The target is the IIB subunit of a PTS cellobiose transporter from an unclassified Enterococcus.

Target sequence: MEKVVFIDRSTLAGSLIKIFARNIQMLSEDQISVTVLTPERLASYRFSQEKIVLVDPLLSLTDPMIHQTIPPRIKRLSFPAKHYSGMNTEGILELIQQA

Starting binder sequence, the first parent sequence: SERARRRAEDEEEAENVRILIAEQKEILNAPEGRYSPAKRDQARRSLRDGEKLLADILAELAR

Backbone model:
Amino acid sequence: MEKVVFIDRSTLAGSLIKIFARNIQMLSEDQISVTVLTPERLASYRFSQEKIVLVDPLLSLTDPMIHQTIPPRIKRLSFPAKHYSGMNTEGILELIQQA
Amino acid sequence: SERARRRAEDEEEAENVRILIAEQKEILNAPEGRYSPAKRDQARRSLRDGEKLLADILAELAR
């Protein structure tokens, strides 16, 4: 089982990032576990064996709340805007698997 | 300003959600056999969640 983190700009109960997370877990038959965090909650999150962090394309990877709180050993990328707006779950899954 | 930035981000997110909704509707309206039952199930859930999310974003923008 691989662990990944998605960083979500939204504080609402729902978001595109949360929809992606559910769909990734279903598509991978729970072989990928997704934790969804806001930048605020990221500050208290304890990383362990997470493979990659995918960040909402509306956030900046250089934002101090994001850049400085993710351990350097963990790969970080923005969601590709093309896959994000079109809900290309398969493309995101492939990205996670090839990390 | 911070308020203007947040509104612009919310407007962009609303547009992204509209695109998601259109894509899910396309899957659900496709001819039988084009998509698996699992893919159609995922599309139904994503459409439901997308429509509620859009309503929530638009309510935020109206404040």

Every structure here, and every verdict on whether a change helps or hurts binding, comes from computation and has not been confirmed by measurement.

Problem: In the binder's first helix, Glu23 rests against the target's Gly86. What happens in the mutant with glutamate 23 to lysine?

Solution: The mutant outperforms the parent sequence in silico and becomes the new parent. Lys23 stays against the target's Gly86 and adds a hydrogen bond from its side chain to that residue's backbone. The added bond may contribute to the gain; it is the only contact change seen.

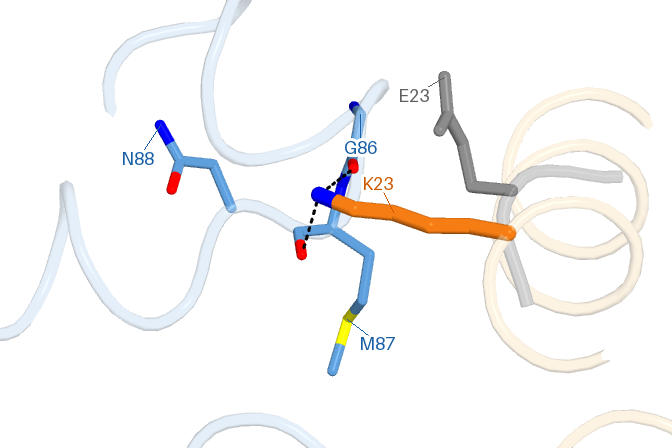
Close-up of glutamate 23 to lysine, with the old side chain in gray, the new one in orange and the target's Gly86, Met87 and Asn88 in blue. The close-ups each come from a single predicted structure, whose polar contacts are dashed; some don't hold up in repeat predictions, and the text doesn't count them.

Problem: Two residues of the binder's second helix change together: glutamine 42 to phenylalanine and aspartate 49 to tyrosine. Gln42 touches the target's Asn23 and hydrogen-bonds to its backbone, while Asp49 lies against Ile19 and forms a salt bridge with Arg22 of the target. How does the double mutant fare?

Solution: It is a far poorer predicted binder, and the parent sequence stays. The mutant's placement is too uncertain for new contacts to be read. One likely factor is that neither aromatic side chain carries the negative charge that Asp49 offers Arg22, but the pair cannot show which substitution does the harm.

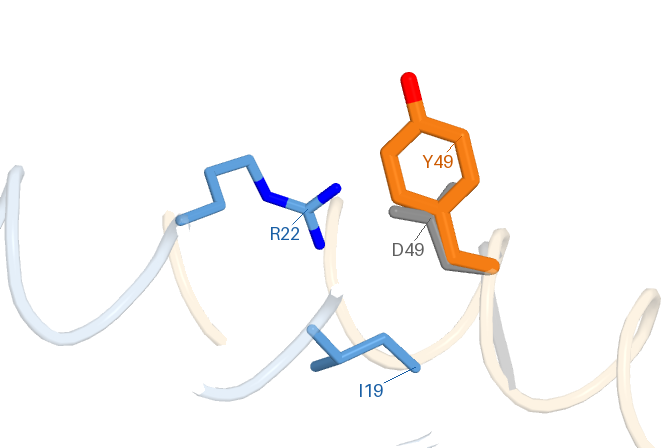
Close-up of aspartate 49 to tyrosine, with the mutant laid onto the earlier design's pose and the target's Ile19 and Arg22 shown.

Problem: Back in the first helix, lysine 23 to methionine is paired with glutamine 24 to histidine. Lys23 touches the target's Gly86 and hydrogen-bonds to its backbone; Gln24 only grazes Met87. What does the pair do?

Solution: The pair is predicted to destabilize the complex severely, so the parent sequence is kept. Again no trustworthy arrangement emerges. Methionine cannot make lysine's side-chain hydrogen bond, yet losing one such bond hardly seems enough to explain so large a drop, and the two substitutions are not separated.

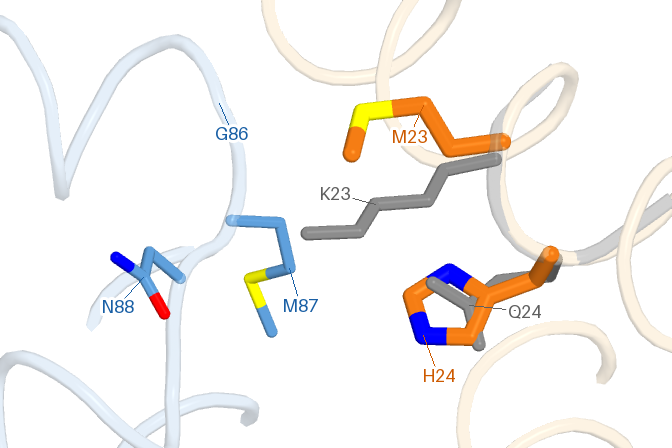
Close-up of lysine 23 to methionine and glutamine 24 to histidine, with the target's Gly86, Met87 and Asn88.

Problem: Ala38, in the binder's second helix, has no lasting contact with the target. What does alanine 38 to leucine change?

Solution: This mutant is a better predicted binder and replaces the parent sequence. Leu38 now reaches the target's Met26, as does the binder's Gln42, and the binder's Arg45 settles against the target's Arg22. A larger hydrophobic side chain beside methionine is a reasonable explanation.

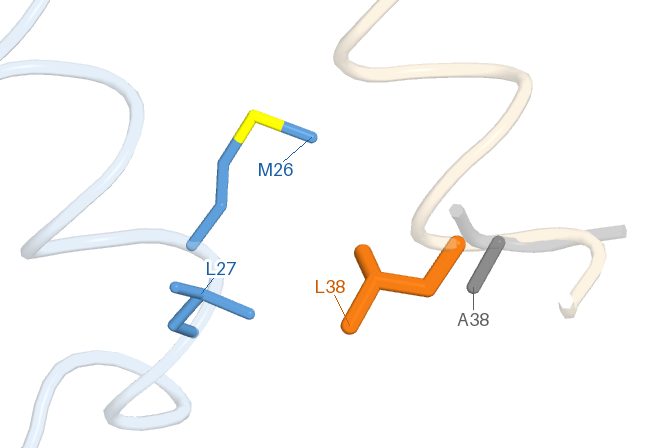
Close-up of alanine 38 to leucine, with the target's Met26 and Leu27.

Problem: One substitution now falls in each helix: isoleucine 19 to arginine in the first and glutamine 42 to methionine in the second. Ile19 merely brushes the target's Ser85 and Gly86. Gln42 touches Asn23, Met26 and Leu27 and hydrogen-bonds to the backbone of Asn23. Does the combination help?

Solution: It is predicted to stabilize the complex, and the double mutant is carried forward. The side chain of Arg19 hydrogen-bonds to the backbone of the target's Ser85. Met42 gives up its predecessor's hydrogen bond but keeps all three neighbors, two of them hydrophobic like itself. Elsewhere, the binder's Glu13 is no longer close to the like-charged Asp56 of the target, and Glu60 gains contact with Leu12. Either substitution, or both, could be responsible.

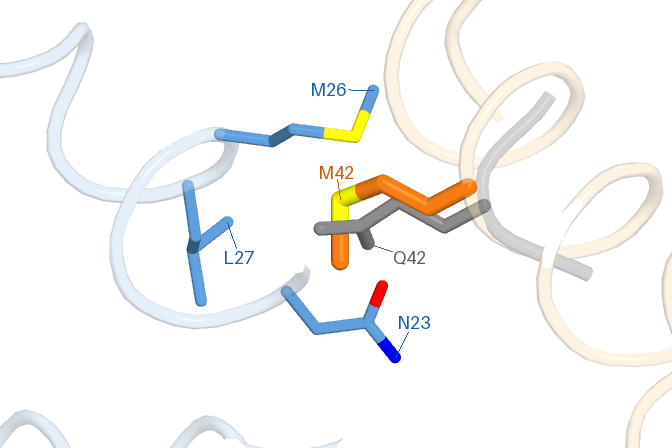
Close-up of glutamine 42 to methionine, with the target's Asn23, Met26 and Leu27.

Problem: Gly50, in the second helix, has no side chain and only skims the target's Ile19. What follows from glycine 50 to lysine?

Solution: The mutant underperforms in silico by a wide margin, and the parent sequence stands. Lys50 does find the target's Met87, but contacts vanish elsewhere: Lys23 loses its hydrogen bond to Gly86, Leu38 its contact with Met26, and Arg45 its contact with Arg22. A long, charged side chain probably does not fit where glycine left room for almost nothing.

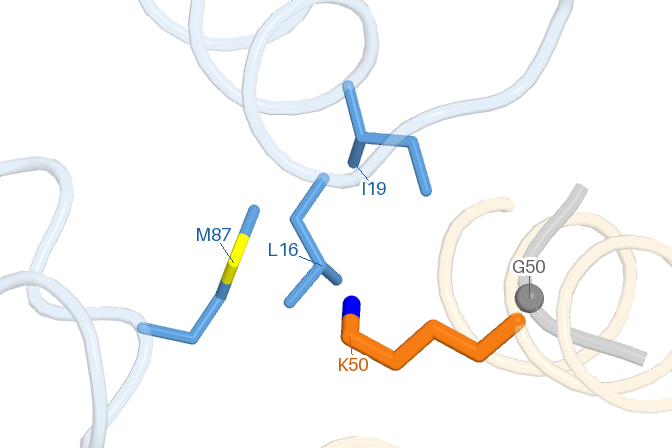
Close-up of glycine 50 to lysine, with the target's Leu16, Ile19 and Met87.

Problem: Leu38 lies against the target's Met26. Can a shorter hydrophobic residue serve there, with leucine 38 to valine?

Solution: The mutant performs on par with the parent sequence in silico, and the parent is retained. Val38 scarcely reaches Met26, while the binder's Asn16 picks up Leu16 and Met87 of the target and Lys23 also meets Met87. Those new contacts may offset the weaker one.

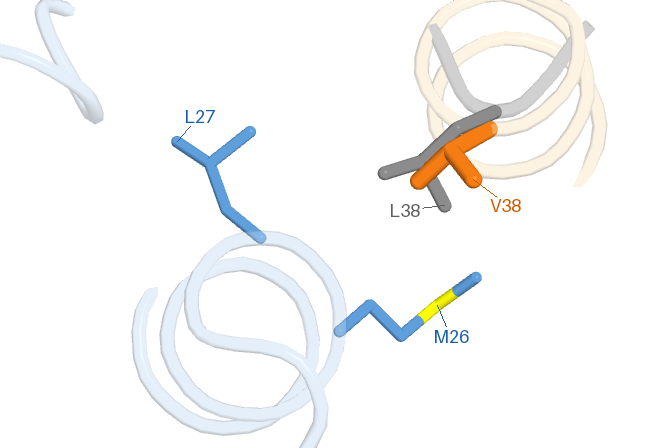
Close-up of leucine 38 to valine, with the target's Met26 and Leu27.

Problem: Two acidic residues trade lengths: glutamate 9 to aspartate in the first helix and aspartate 41 to glutamate in the second. Glu9 sits against the target's Leu58, and Asp41 just grazes Met26. What is the effect?

Solution: There is no clear predicted change in binding, and the parent sequence remains. Asp9 now only skims Arg9 and Leu58 of the target, Glu41 still only grazes Met26, and the binder's Asn16 gains Leu16. Both substitutions preserve negative charge, which fits the flat result.

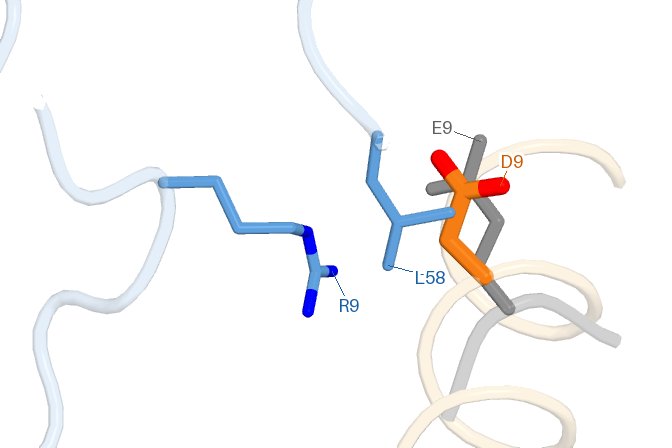
Close-up of glutamate 9 to aspartate, with the target's Arg9 and Leu58.

Problem: Aspartate 41 to glutamate is now combined with arginine 45 to asparagine, also in the second helix. Asp41 hardly meets the target's Met26, whereas Arg45 rests on both Arg22 and Met26. How does this double mutant compare?

Solution: It is neither a better nor a poorer predicted binder, so nothing is carried forward. Glu41 makes fuller contact with Met26. Asn45 drops Met26 but still touches Arg22, now with a hydrogen bond from its own backbone, while the binder's Ser46 loses its hydrogen bond to Arg22. Gains and losses appear to balance.

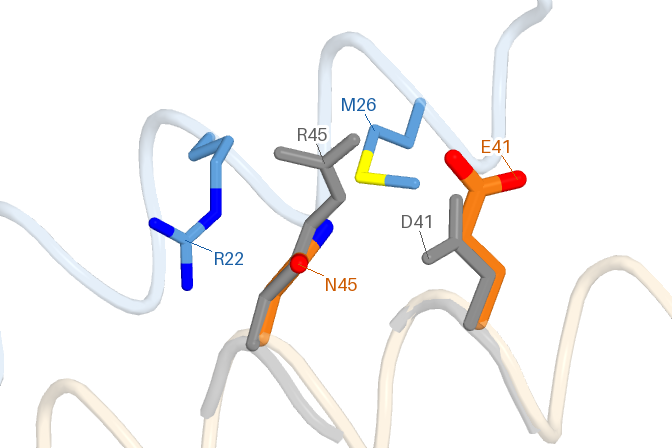
Close-up of arginine 45 to asparagine and aspartate 41 to glutamate, with the target's Arg22 and Met26.

Problem: Glutamate 9 to glutamine joins leucine 53 to arginine. Glu9 lies along the target's Leu58, and Leu53, in the second helix, nestles against Gly14, Ser15 and Leu16. What comes of the pair?

Solution: The double mutant is a much poorer predicted binder, and the parent sequence is unchanged. Arg53 gains a hydrogen bond to the target's Ser10 but loses Leu16 and comes near Arg9, which has the same charge. Gln9 only brushes Arg9 and Leu58. Charge repulsion and the lost hydrophobic contact at position 53 are plausible causes, though the substitution at position 9 may contribute.

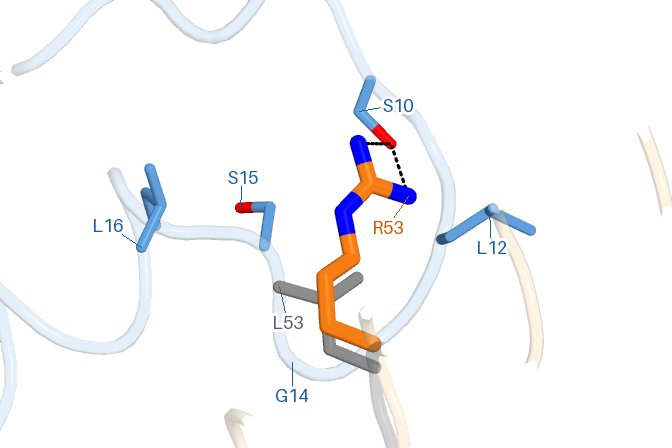
Close-up of leucine 53 to arginine, with the target's Ser10, Leu12, Gly14, Ser15 and Leu16.

Problem: What does aspartate 41 to glutamate do alone, given that Asp41 only grazes the target's Met26?

Solution: The mutant matches the parent sequence in silico, and the parent stays. Glu41 rests more fully against Met26, as a longer side chain can, but the charge is the same and the added contact brings no visible benefit.

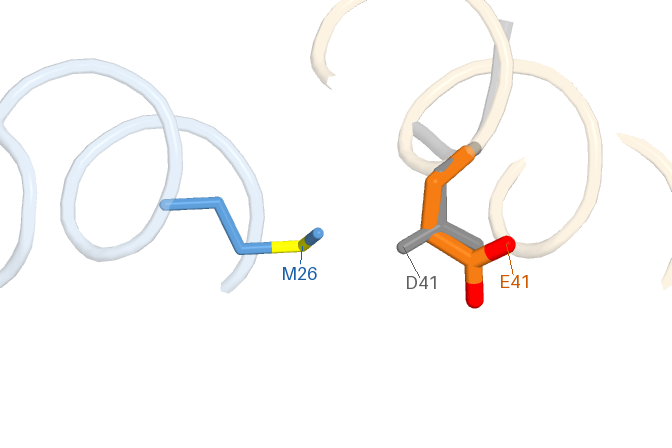
Close-up of aspartate 41 to glutamate, with the target's Met26.

Problem: In the second helix, lysine 39 to arginine comes with methionine 42 to alanine. Lys39 forms a salt bridge with the target's Glu90, and Met42 covers Asn23, Met26 and Leu27. Does the mutant hold up?

Solution: It does, with predicted binding about equal to that of the parent sequence, which is kept. Arg39 retains the salt bridge and adds contact with Leu27, while Ala42 touches only Met26. Arginine keeps lysine's positive charge, and its extra contact may make up for the smaller residue at position 42.

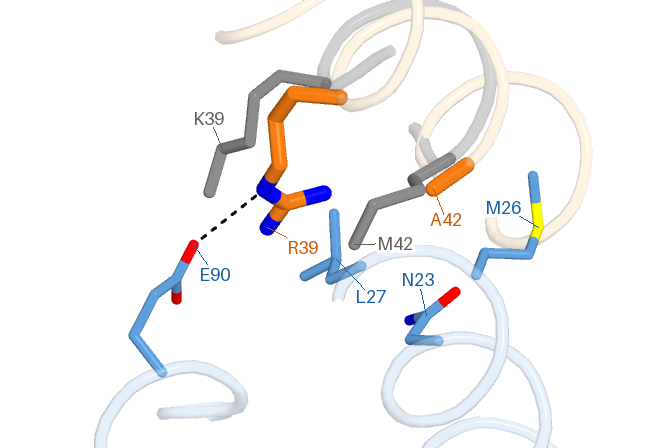
Close-up of methionine 42 to alanine and lysine 39 to arginine, with the target's Asn23, Met26, Leu27 and Glu90.

Problem: Asp49 touches the target's Ile19 and pairs with Arg22 in a salt bridge. What if it becomes purely hydrophobic, with aspartate 49 to isoleucine?

Solution: The mutant is predicted to destabilize the complex, and the parent sequence holds. Ile49 still meets Ile19, but it has no charge with which to pair with Arg22, the likeliest reason for the loss. Ser46 also loses its hydrogen bond to Arg22, Leu38 its contact with Met26, and Leu53 its contact with Leu16.

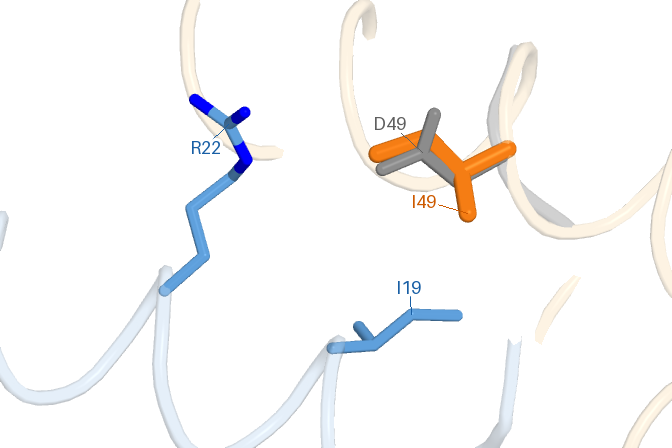
Close-up of aspartate 49 to isoleucine, with the target's Ile19 and Arg22.

Problem: In the first helix, arginine 19 to asparagine is made together with lysine 23 to leucine. The side chains of Arg19 and Lys23 hydrogen-bond to the backbones of the target's Ser85 and Gly86, respectively. What is the result?

Solution: Predicted binding stays level, and the parent sequence is not replaced. Asn19, still polar, keeps the hydrogen bond to Ser85. Leu23 loses the one to Gly86 and only skims Gly86 and Met87. Holding on to the bond at position 19 may help to preserve the balance.

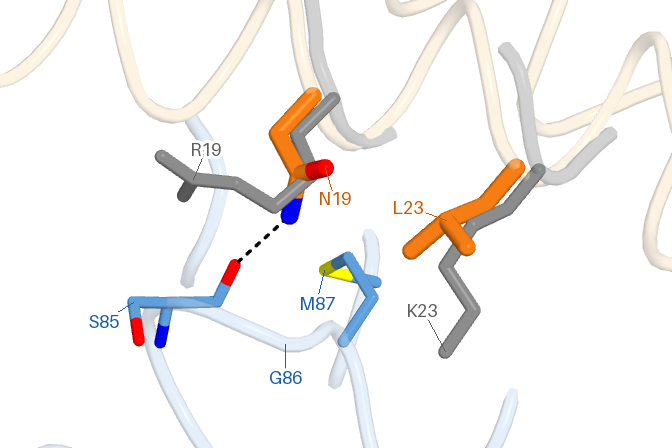
Close-up of lysine 23 to leucine and arginine 19 to asparagine, with the target's Ser85, Gly86 and Met87.

Problem: Lysine 23 to glutamate restores the starting residue at this position. What happens when Lys23, hydrogen-bonded to the backbone of the target's Gly86, is replaced in this way?

Solution: The mutant is indistinguishable from the parent sequence in silico, and the parent remains. Glu23 merely grazes Gly86 and Met87, and the binder's Arg48 moves close to the like-charged Arg22 of the target. The hydrogen bond from Lys23 therefore seems dispensable in this parent, even though lysine was favored over glutamate in the starting sequence. The contacts do not explain the difference.

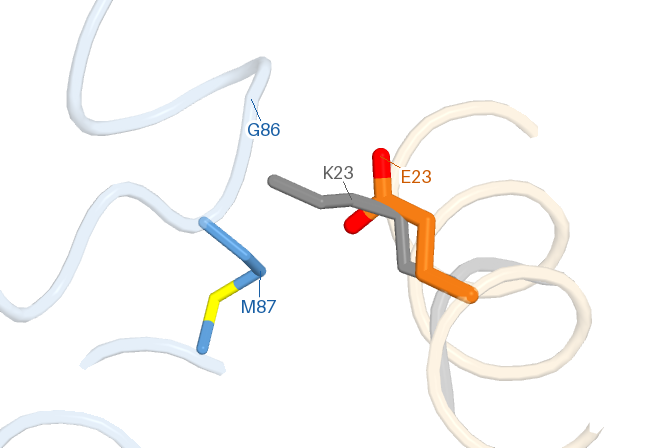
Close-up of lysine 23 to glutamate, with the target's Gly86 and Met87.

Problem: Met42 lies against Asn23, Met26 and Leu27 of the target. Does an aromatic ring suit the same place, with methionine 42 to phenylalanine?

Solution: The mutant is a far poorer predicted binder, and the parent sequence is kept. Phe42 retains Met26 and Leu27 but not Asn23. Leu38 also loses Met26, Ser46 its hydrogen bond to Arg22, and Glu60 its contact with Leu12. Since phenylalanine is hydrophobic too, its bulky, rigid ring is the more likely difficulty.

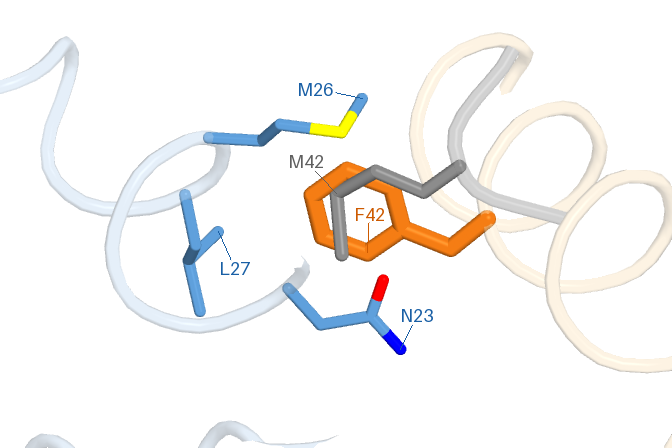
Close-up of methionine 42 to phenylalanine, with the target's Asn23, Met26 and Leu27.

Problem: Asp49 contacts the target's Ile19 and forms a salt bridge with Arg22. What does one step longer do, with aspartate 49 to glutamate?

Solution: The mutant is an equally good predicted binder, and the parent sequence stays in place. Glu49 keeps both the contact and the salt bridge, while Ser46 loses its hydrogen bond to Arg22 and Glu60 its touch on Leu12. Keeping the negative charge probably matters more than the exact length.

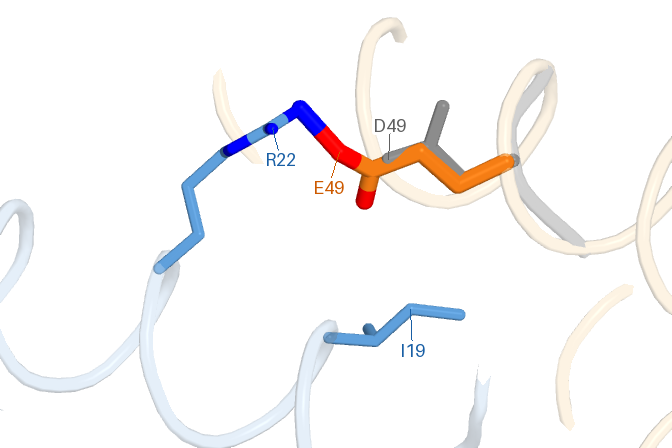
Close-up of aspartate 49 to glutamate, with the target's Ile19 and Arg22.

The best design overall is therefore the parent sequence that came out of the isoleucine 19 to arginine and glutamine 42 to methionine mutant. It also carries glutamate 23 to lysine and alanine 38 to leucine, and it outperforms the starting sequence in silico by a wide margin.

Best binder sequence: SERARRRAEDEEEAENVRRLIAKQKEILNAPEGRYSPLKRDMARRSLRDGEKLLADILAELAR

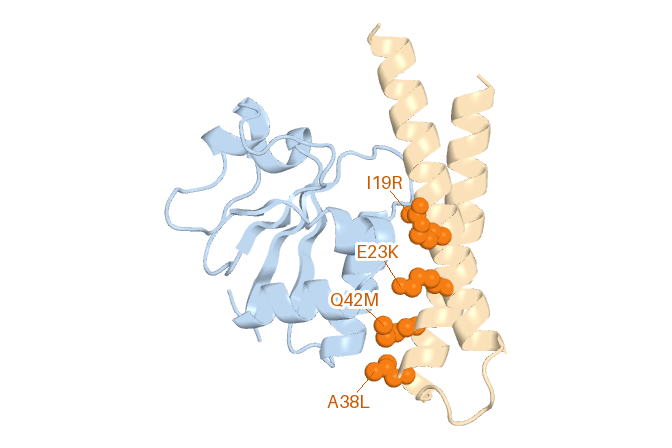
The whole complex, with the target in pale blue, the binder in pale orange and the side chains that differ from the start as orange spheres.

What does this target want from a binder? The predictions favor a second helix that sets hydrophobic side chains against the target's Met26, Leu27 and Leu16, with charged residues placed to meet their opposites. At position 49, an acidic residue facing Arg22 is the clearest need: aspartate and glutamate perform alike, while isoleucine is worse. At position 42, flexible methionine suits the surface and phenylalanine does not; alanine is tolerated alongside arginine 39. Position 38 favors leucine over alanine, with valine about as good as leucine. Position 39 calls for a positive charge near Glu90, and position 50 is best left as glycine rather than lysine.

Leucine at position 53 fits beside Leu16. Arginine there looks unwise so close to Arg9, though it was tried only together with a change at position 9. Position 41 accepts either acidic residue.

In the first helix, Val17 and Leu20 supply hydrophobic contact with Leu16, but neither was varied. A polar side chain at position 19 can hydrogen-bond to the backbone of Ser85; arginine arrived together with methionine 42, so its own share of the gain is unknown. Position 23 is less decisive: lysine helped at first, but later glutamate did as well, as did leucine when paired with asparagine 19. The poor result for methionine 23 came with histidine 24 and remains unresolved.